# Substitutions in a nanobody against a Nocardiopsaceae immunity protein

The target is immunity protein 8 of a polymorphic toxin system from Nocardiopsaceae.

Target sequence: MSTFVIEKFTPEIHTLIIAPAGVCPDMRERWSYELFCDDRLIFAGSDLGSPSGVTEDEVAAHALLWLTLQPGDTDEEYFADYTPDQRAWCAENAETLSMCLYDENGSDVMDLSPYRVED

Starting nanobody, numbered sequentially along the chain: QVQLVESGGGLVQPRGSLRLSCAASGFTFRISDVSWYRQAPGKEREMVSTIFVFFNETNYSDSVKGRFTISRDNAKNTVYLHMNSLKPEDTAVYYCNANLRGGSPWGQGTQVTVSS

Predicted starting complex, target first:
Amino acid sequence: MSTFVIEKFTPEIHTLIIAPAGVCPDMRERWSYELFCDDRLIFAGSDLGSPSGVTEDEVAAHALLWLTLQPGDTDEEYFADYTPDQRAWCAENAETLSMCLYDENGSDVMDLSPYRVED
Amino acid sequence: QVQLVESGGGLVQPRGSLRLSCAASGFTFRISDVSWYRQAPGKEREMVSTIFVFFNETNYSDSVKGRFTISRDNAKNTVYLHMNSLKPEDTAVYYCNANLRGGSPWGQGTQVTVSS
């Protein structure tokens, strides 16, 4: 289990928690994730997939990319299962928080190790 | 609306080749993982291959490794499955599916039949 605290980009503090959640029969490793905005849980799930041999820091970057996806103008069905709170969070925070996925040159950041909290 | 449409199946002789296409729309294709599955009559649907975008990797089931290649074309919003050295055991309906949060619908699939 790894915890990532993002105090940058938004006024709120975002906490992302990643843990192993088993292996699927379809040859994917599976991960659980929880994303908090301050103390409020926004997203939780256990359906994030990866190949074998990846680190939790890399999985965290993948999870954040997944969770900060913005619906297109016509993607209503993709986000149909979002609660009103999740939709509001996306509208207010997702684009700004996703900035942590890029360096100052606009290149993708492949892990969130800078935000990892040491125990 | 999320949509994935499979095409390119057909009848082929053993040791032949086919290329399947999976045309995608209604989601952010360029960052979405896509998997090919297949289902033979009377059997459960099984995973064949996955292309992982974030991790820049491809995975294959043992039964197809070395014979099948998965690829993607972001400009066409399409994932391909190039199948070589086909065997009668590869006979199935082939489906693609995106690994989207909350899942994606299944299409009709495309039939591949390998017979002597």
């Amino acid at each position: 289990m790894s915890t990532f605290v993002i105090e940058k980009f938004t006024p709120e503090i975002h906490t992302l928690i990643i843990a192993p959640a088993g292996v699927c029969p379809d040859m994917r490793e599976r991960w659980s994730y929880e994303l908090f905005c301050d103390d409020r849980l926004i997203f939780a799930g256990s359906d994030l997939g990866s190949p074998s041999g990846v680190t939790e820091d890399e999985v965290a970057a993948h999870a954040l990319l997944w969770l900060t996806l913005q619906p297109g103008d016509t993607d209503e069905e993709y986000f149909a299962d979002y609660t009103p709170d999740q939709r509001a969070w996306c509208a207010e925070n997702a684009e700004t928080l996703s900035m942590c996925l890029y360096d100052e040159n606009g290149s993708d950041v492949m892990d969130l190790s800078p935000y990892r909290v040491e125990d | 609306q999320v949509q994935l449409v499979e095409s390119g199946g057909g009848l082929v002789q053993p040791r032949g080749s086919l290329r399947l296409s999976c045309a995608a729309s209604g989601f952010t294709f360029r960052i979405s993982d896509v998997s090919w599955y297949r289902q033979a009559p009377g059997k459960e649907r099984e995973m064949v291959s996955t292309i992982f975008v974030f991790f820049n990797e491809t995975n294959y089931s043992d039964s197809v490794k070395g014979r099948f290649t998965i690829s993607r074309d972001n400009a066409k919003n399409t994932v391909y499955l190039h199948m070589n050295s086909l065997k009668p055991e590869d006979t199935a309906v082939y489906y693609c599916n995106a690994n989207l949060r909350g899942g994606s619908p299944w299409g009709q699939g495309t039939q591949v039949t390998v017979s002597s």

All structures and outcomes here are computed predictions, not laboratory measurements.

## 1. F54K and N99W

With F54K in CDR2 and N99W in CDR3, the candidate comes out far behind the starting design in the prediction. Binder F54 originally packs against target A61, H62 and M110, while binder N99 hydrogen-bonds to target R28. The candidate has no reliable pose. A charge in a largely nonpolar site or a bulky ring beside R28 could be responsible.

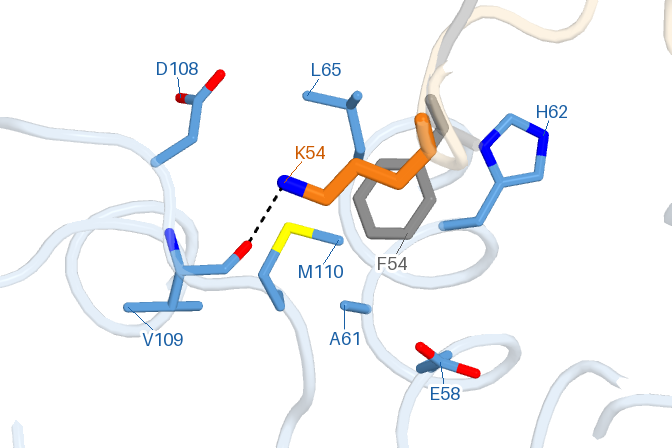
F54K near target A61, H62 and M110, with the old side chain gray, the new one orange and target residues blue. Throughout, dashed lines are the polar contacts of just the one model drawn; some don't hold up in repeat predictions, and the text doesn't count them.

## 2. F27H, F55T and R101H

Together, F27H, F55T and R101H are predicted to weaken binding greatly. In the starting binder, F27 only grazes target D75, but F55 covers target S50, P51, V54, E58, V59 and H62, and R101 lies against target W66 and Y82. Shortening the two well-packed side chains may explain why no dependable complex emerges.

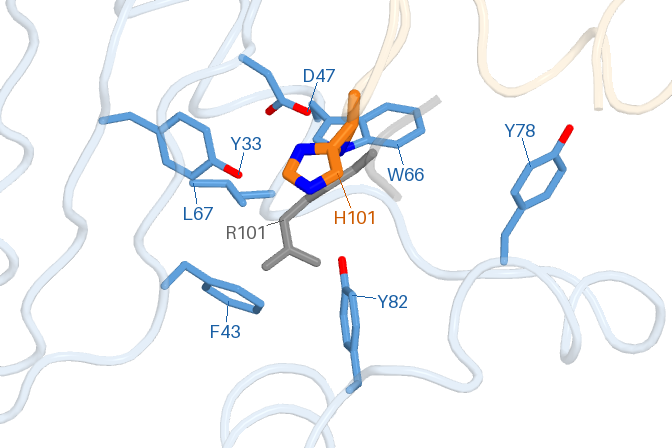
R101H beside target W66 and Y82.

## 3. F52L, F55Y and L100R

The candidate carrying F52L, F55Y and L100R is a poorer predicted binder than the start. Binder L52 keeps the old ring's contacts with target R28 and P51 but loses S50. Binder Y55 gains a hydrogen bond to target H62 while losing E58 and V59, and position 100 stays peripheral. The pose shifts, taking binder I31 off target L69.

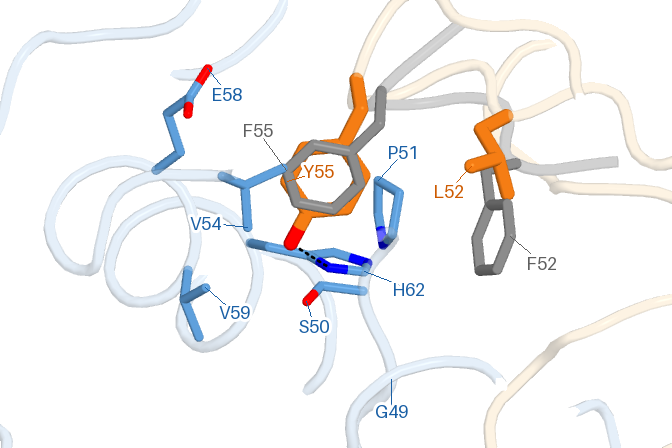
F55Y and F52L near target S50, P51 and H62.

## 4. E57G and R101K

Pairing E57G with R101K is computed to be unfavorable. Glycine gives up the packing of binder E57 against target P51. Binder K101 retains target W66 and Y82 and adds packing with L67, a hydrogen bond to Y33 and a salt bridge to D47. Because lysine gains contacts, the cost plausibly comes from glycine, which may also loosen CDR2.

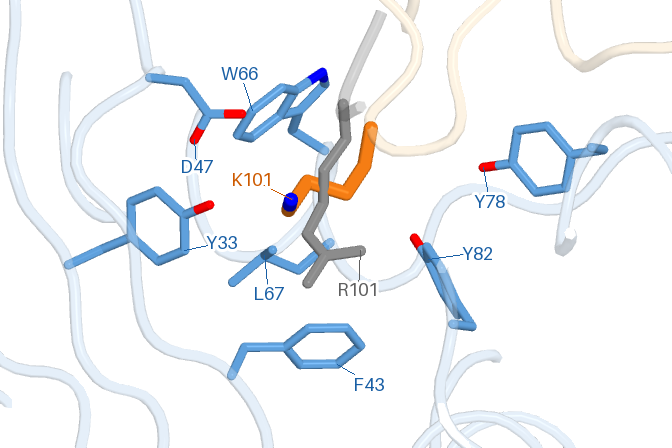
R101K among target Y33, D47, W66, L67 and Y82.

## 5. F52E and N99Y

F52E and N99Y are predicted to diminish binding sharply. Both original binder residues touch target R28, and F52 also meets target S50 and P51. Glutamate could in principle pair with the arginine, but the candidate cannot be placed with confidence. Loss of the flat ring at 52 or crowding at 99 may be the cause.

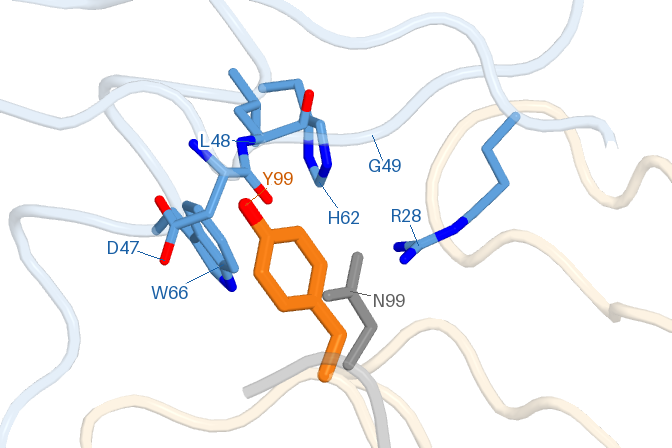
N99Y, laid onto the earlier design's pose, near target R28, D47 and W66.

## 6. G26S and F54S

Combining G26S and F54S gives a much poorer predicted binder. Binder G26 hardly reaches target D75, whereas F54 rests on target A61, H62 and M110, a surface that serine is probably too small and polar to cover. No trustworthy pose remains, and the lost ring is the likelier reason.

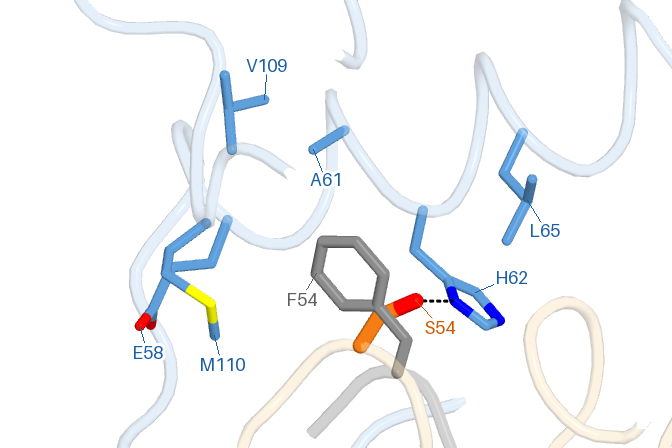
F54S facing target A61, H62, L65 and M110.

## 7. E57G and G103S

The prediction puts E57G with G103S far behind the start. Binder E57 originally leans on target P51, while G103 has no stable contact. The new complex is too uncertain to interpret. Both substitutions alter backbone freedom, but contacts alone do not explain the size of the loss.

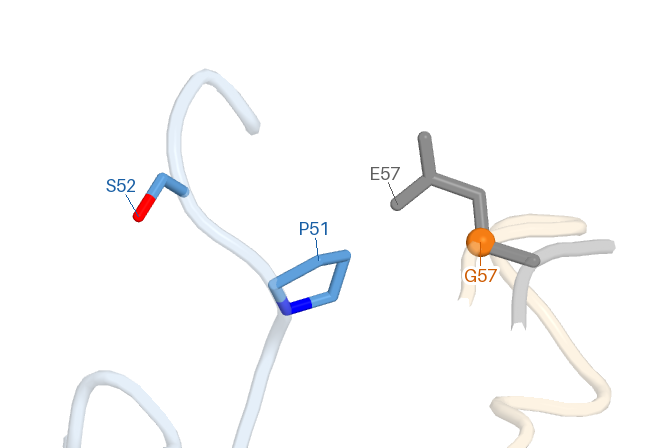
E57G next to target P51 and S52.

## 8. F55Y and L100R

F55Y and L100R are predicted to strengthen binding, and both are carried forward in the best design so far. Binder Y55 preserves most of the ring's packing along target S50, P51, V54, E58 and H62, and adds a hydrogen bond to H62. Binder R100, like the leucine, only brushes target W66. Tyrosine offers the more visible explanation, although its effect is not isolated. Candidate 3 differs only by F52L, which marks that substitution as unfavorable in the prediction.

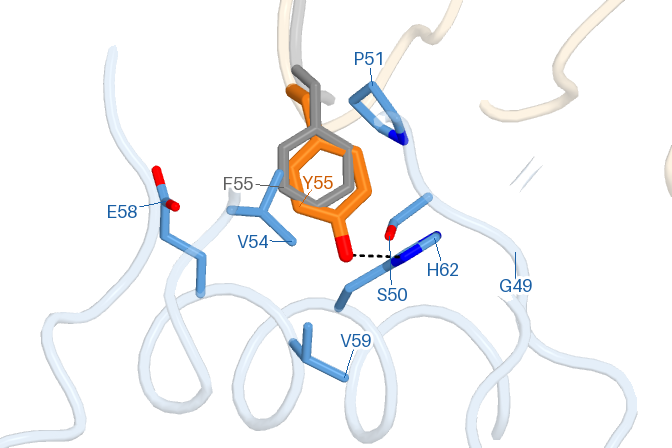
F55Y with target S50, P51, V54, E58 and H62.

## 9. F52W and Y55A

Against the new best design so far, F52W with Y55A is computed to be strongly unfavorable. Binder A55 keeps none of the tyrosine's contacts. The pose moves, and binder W52 leaves target R28 to reach V54 and H62. The larger ring thus occupies part of the vacated surface, apparently without making up for the loss.

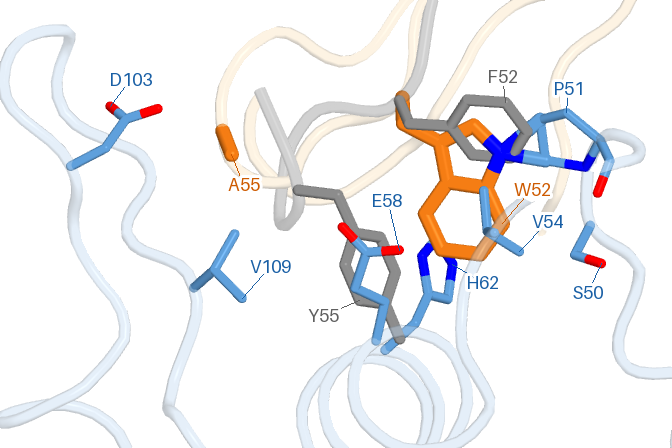
F52W and Y55A near target P51, V54 and H62, with the old binder laid onto the new pose.

## 10. I31L and Y55F

I31L and Y55F are predicted to weaken binding. Binder I31 packs against target Q70 in the best design so far, whereas leucine only skims W66, Q70 and D73. Binder F55 maintains the aromatic packing but cannot hydrogen-bond to target H62. Either loss could contribute.

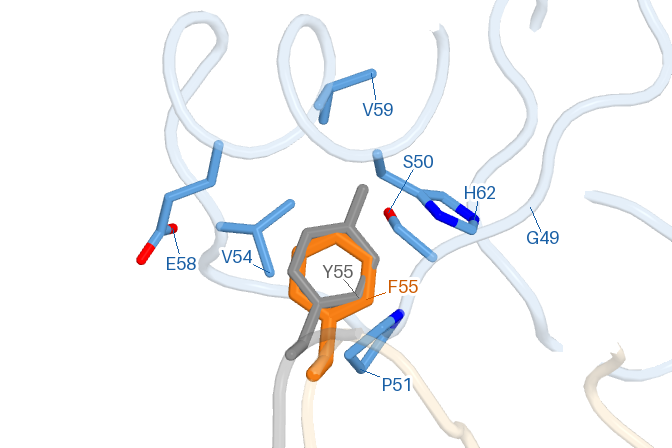
Y55F against target P51, V54, V59 and H62.

## 11. Y55F, E57D and R100L

Y55F, E57D and R100L leave predicted binding about unchanged. The hydrogen bond to target H62 disappears again, but binder D57 still meets target P51, and binder L100 now packs against target Y78. This candidate amounts to the starting design plus E57D, so matching the best design so far suggests that aspartate is itself useful.

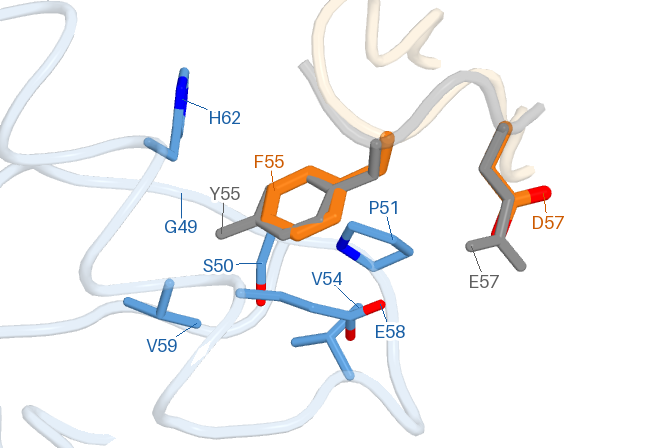
Y55F and E57D around target S50, P51 and H62.

## 12. T28F and Y55R

The candidate with T28F and Y55R is a far poorer predicted binder. Binder F28 makes only glancing contact with target D73, where threonine packs. Binder R55 forms a salt bridge to target E58 but loses the tyrosine's packing and hydrogen bond. The pose also shifts, drawing binder F54 off target A61 and L65. A charge pair seems an inadequate replacement for the ring.

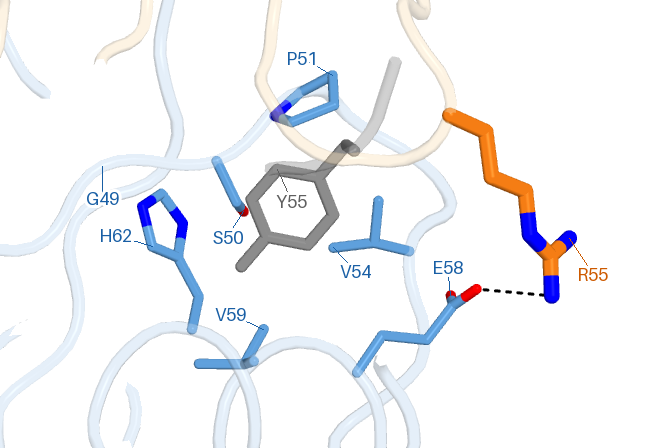
Y55R near target P51, E58 and H62.

## 13. F54A and R101D

F54A together with R101D is predicted to diminish binding severely. In the best design so far, binder F54 contacts target A61, H62, L65 and V109, while binder R101 lies on target W66 and Y82 and pairs with D81. Alanine removes the ring, and aspartate may be repelled by D81. Either could account for the lack of a credible pose.

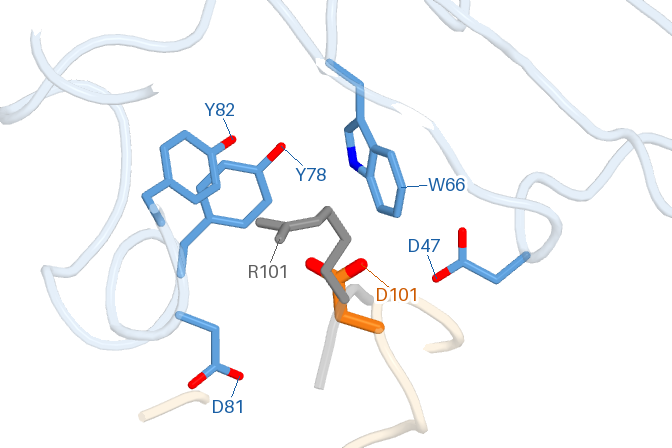
R101D beside target W66, D81 and Y82.

## 14. F27Y and Y55N

With F27Y and Y55N, the candidate falls far behind in the prediction and has no well-defined placement. Binder F27 has no consistent contact to lose, so suspicion falls on position 55. Asparagine can form hydrogen bonds, but probably cannot span target P51, V54 and H62 as a ring does.

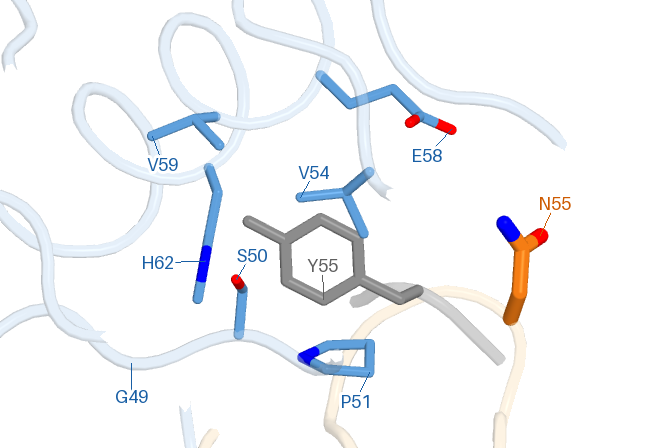
Y55N, laid onto the earlier design's pose, near target P51, V54 and H62.

## 15. I31G and E57D

I31G and E57D are predicted to boost binding, and both join the best design so far. Binder position 31 trades side-chain packing against target Q70 for a backbone hydrogen bond to H62, while binder D57 stays on target P51. Nearby, binder R30 gains packing with target L65, and binder D33 forms a salt bridge to target R28. Removing the branched side chain may let CDR1 settle closer to the target.

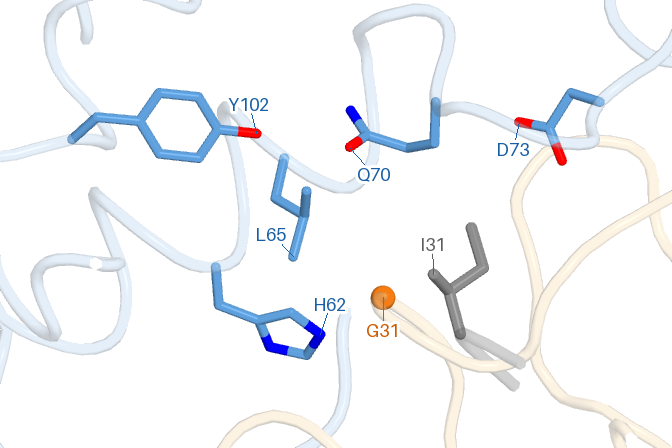
I31G near target H62, L65 and Q70.

## 16. G26A, D33E and R101K

The combination of G26A, D33E and R101K comes out ahead in the prediction, and all three are kept. Where binder G26 only grazes target D73, A26 makes a backbone-to-backbone hydrogen bond with T74 and packs against D75. Binder E33 preserves the salt bridge to target R28, and binder K101 adds target F43 and L67 to the arginine's W66 and Y82. Binder F27 and T28 also gain hydrogen bonds to target G72 and D73, respectively. This suggests a closer fit of CDR1 along that loop, though no single substitution can take the credit.

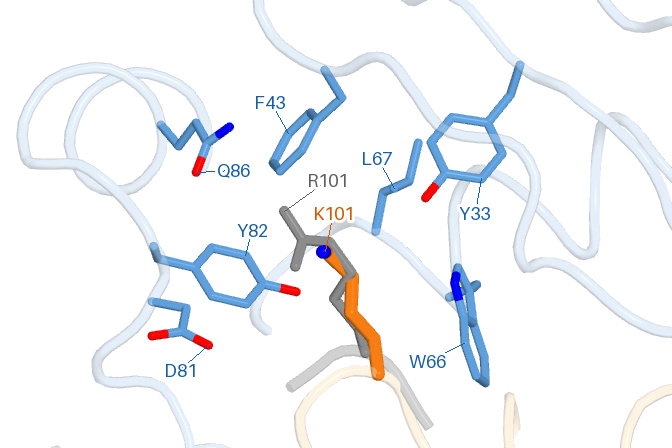
R101K among target F43, W66, L67 and Y82.

## The final design and what the predictions favor

Candidate 16 is the best overall and a far better predicted binder than the start. It carries G26A, I31G, D33E, F55Y, E57D, L100R and R101K.

Final sequence: QVQLVESGGGLVQPRGSLRLSCAASAFTFRGSEVSWYRQAPGKEREMVSTIFVFYNDTNYSDSVKGRFTISRDNAKNTVYLHMNSLKPEDTAVYYCNANRKGGSPWGQGTQVTVSS

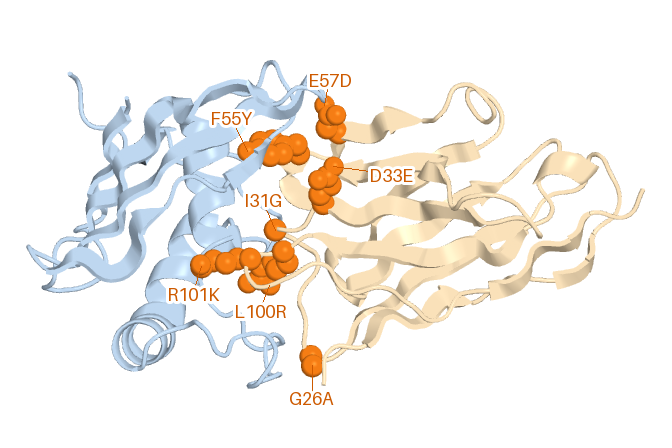
The final complex, with the target pale blue, the binder pale orange and side chains that differ from the start as orange spheres.

The predictions favor three aromatic residues in the binder's CDR2: F52 against target R28, S50 and P51; F54 against target A61, H62, L65 and M110; and tyrosine or phenylalanine at 55 across target P51, V54 and H62. Tyrosine adds a hydrogen bond, but the ring appears to matter more. Beside them, aspartate suits binder position 57.

In CDR1, the favored pattern is small residues at 26 and 31, whose backbones bond to the target, and an acid at 33 facing target R28. In CDR3, it is a long, positively charged side chain at 101 against target W66 and Y82. Binder R100 pairs with target D73 in the final model, although its own contribution is uncertain.

The predictions disfavor candidates that replace the CDR2 rings with smaller or charged side chains, or that carry glycine at 57, a bulky aromatic at 99, or histidine or aspartate at 101. Because these substitutions come in combinations, most are individually uncertain, and the best-supported advice is to keep the three rings.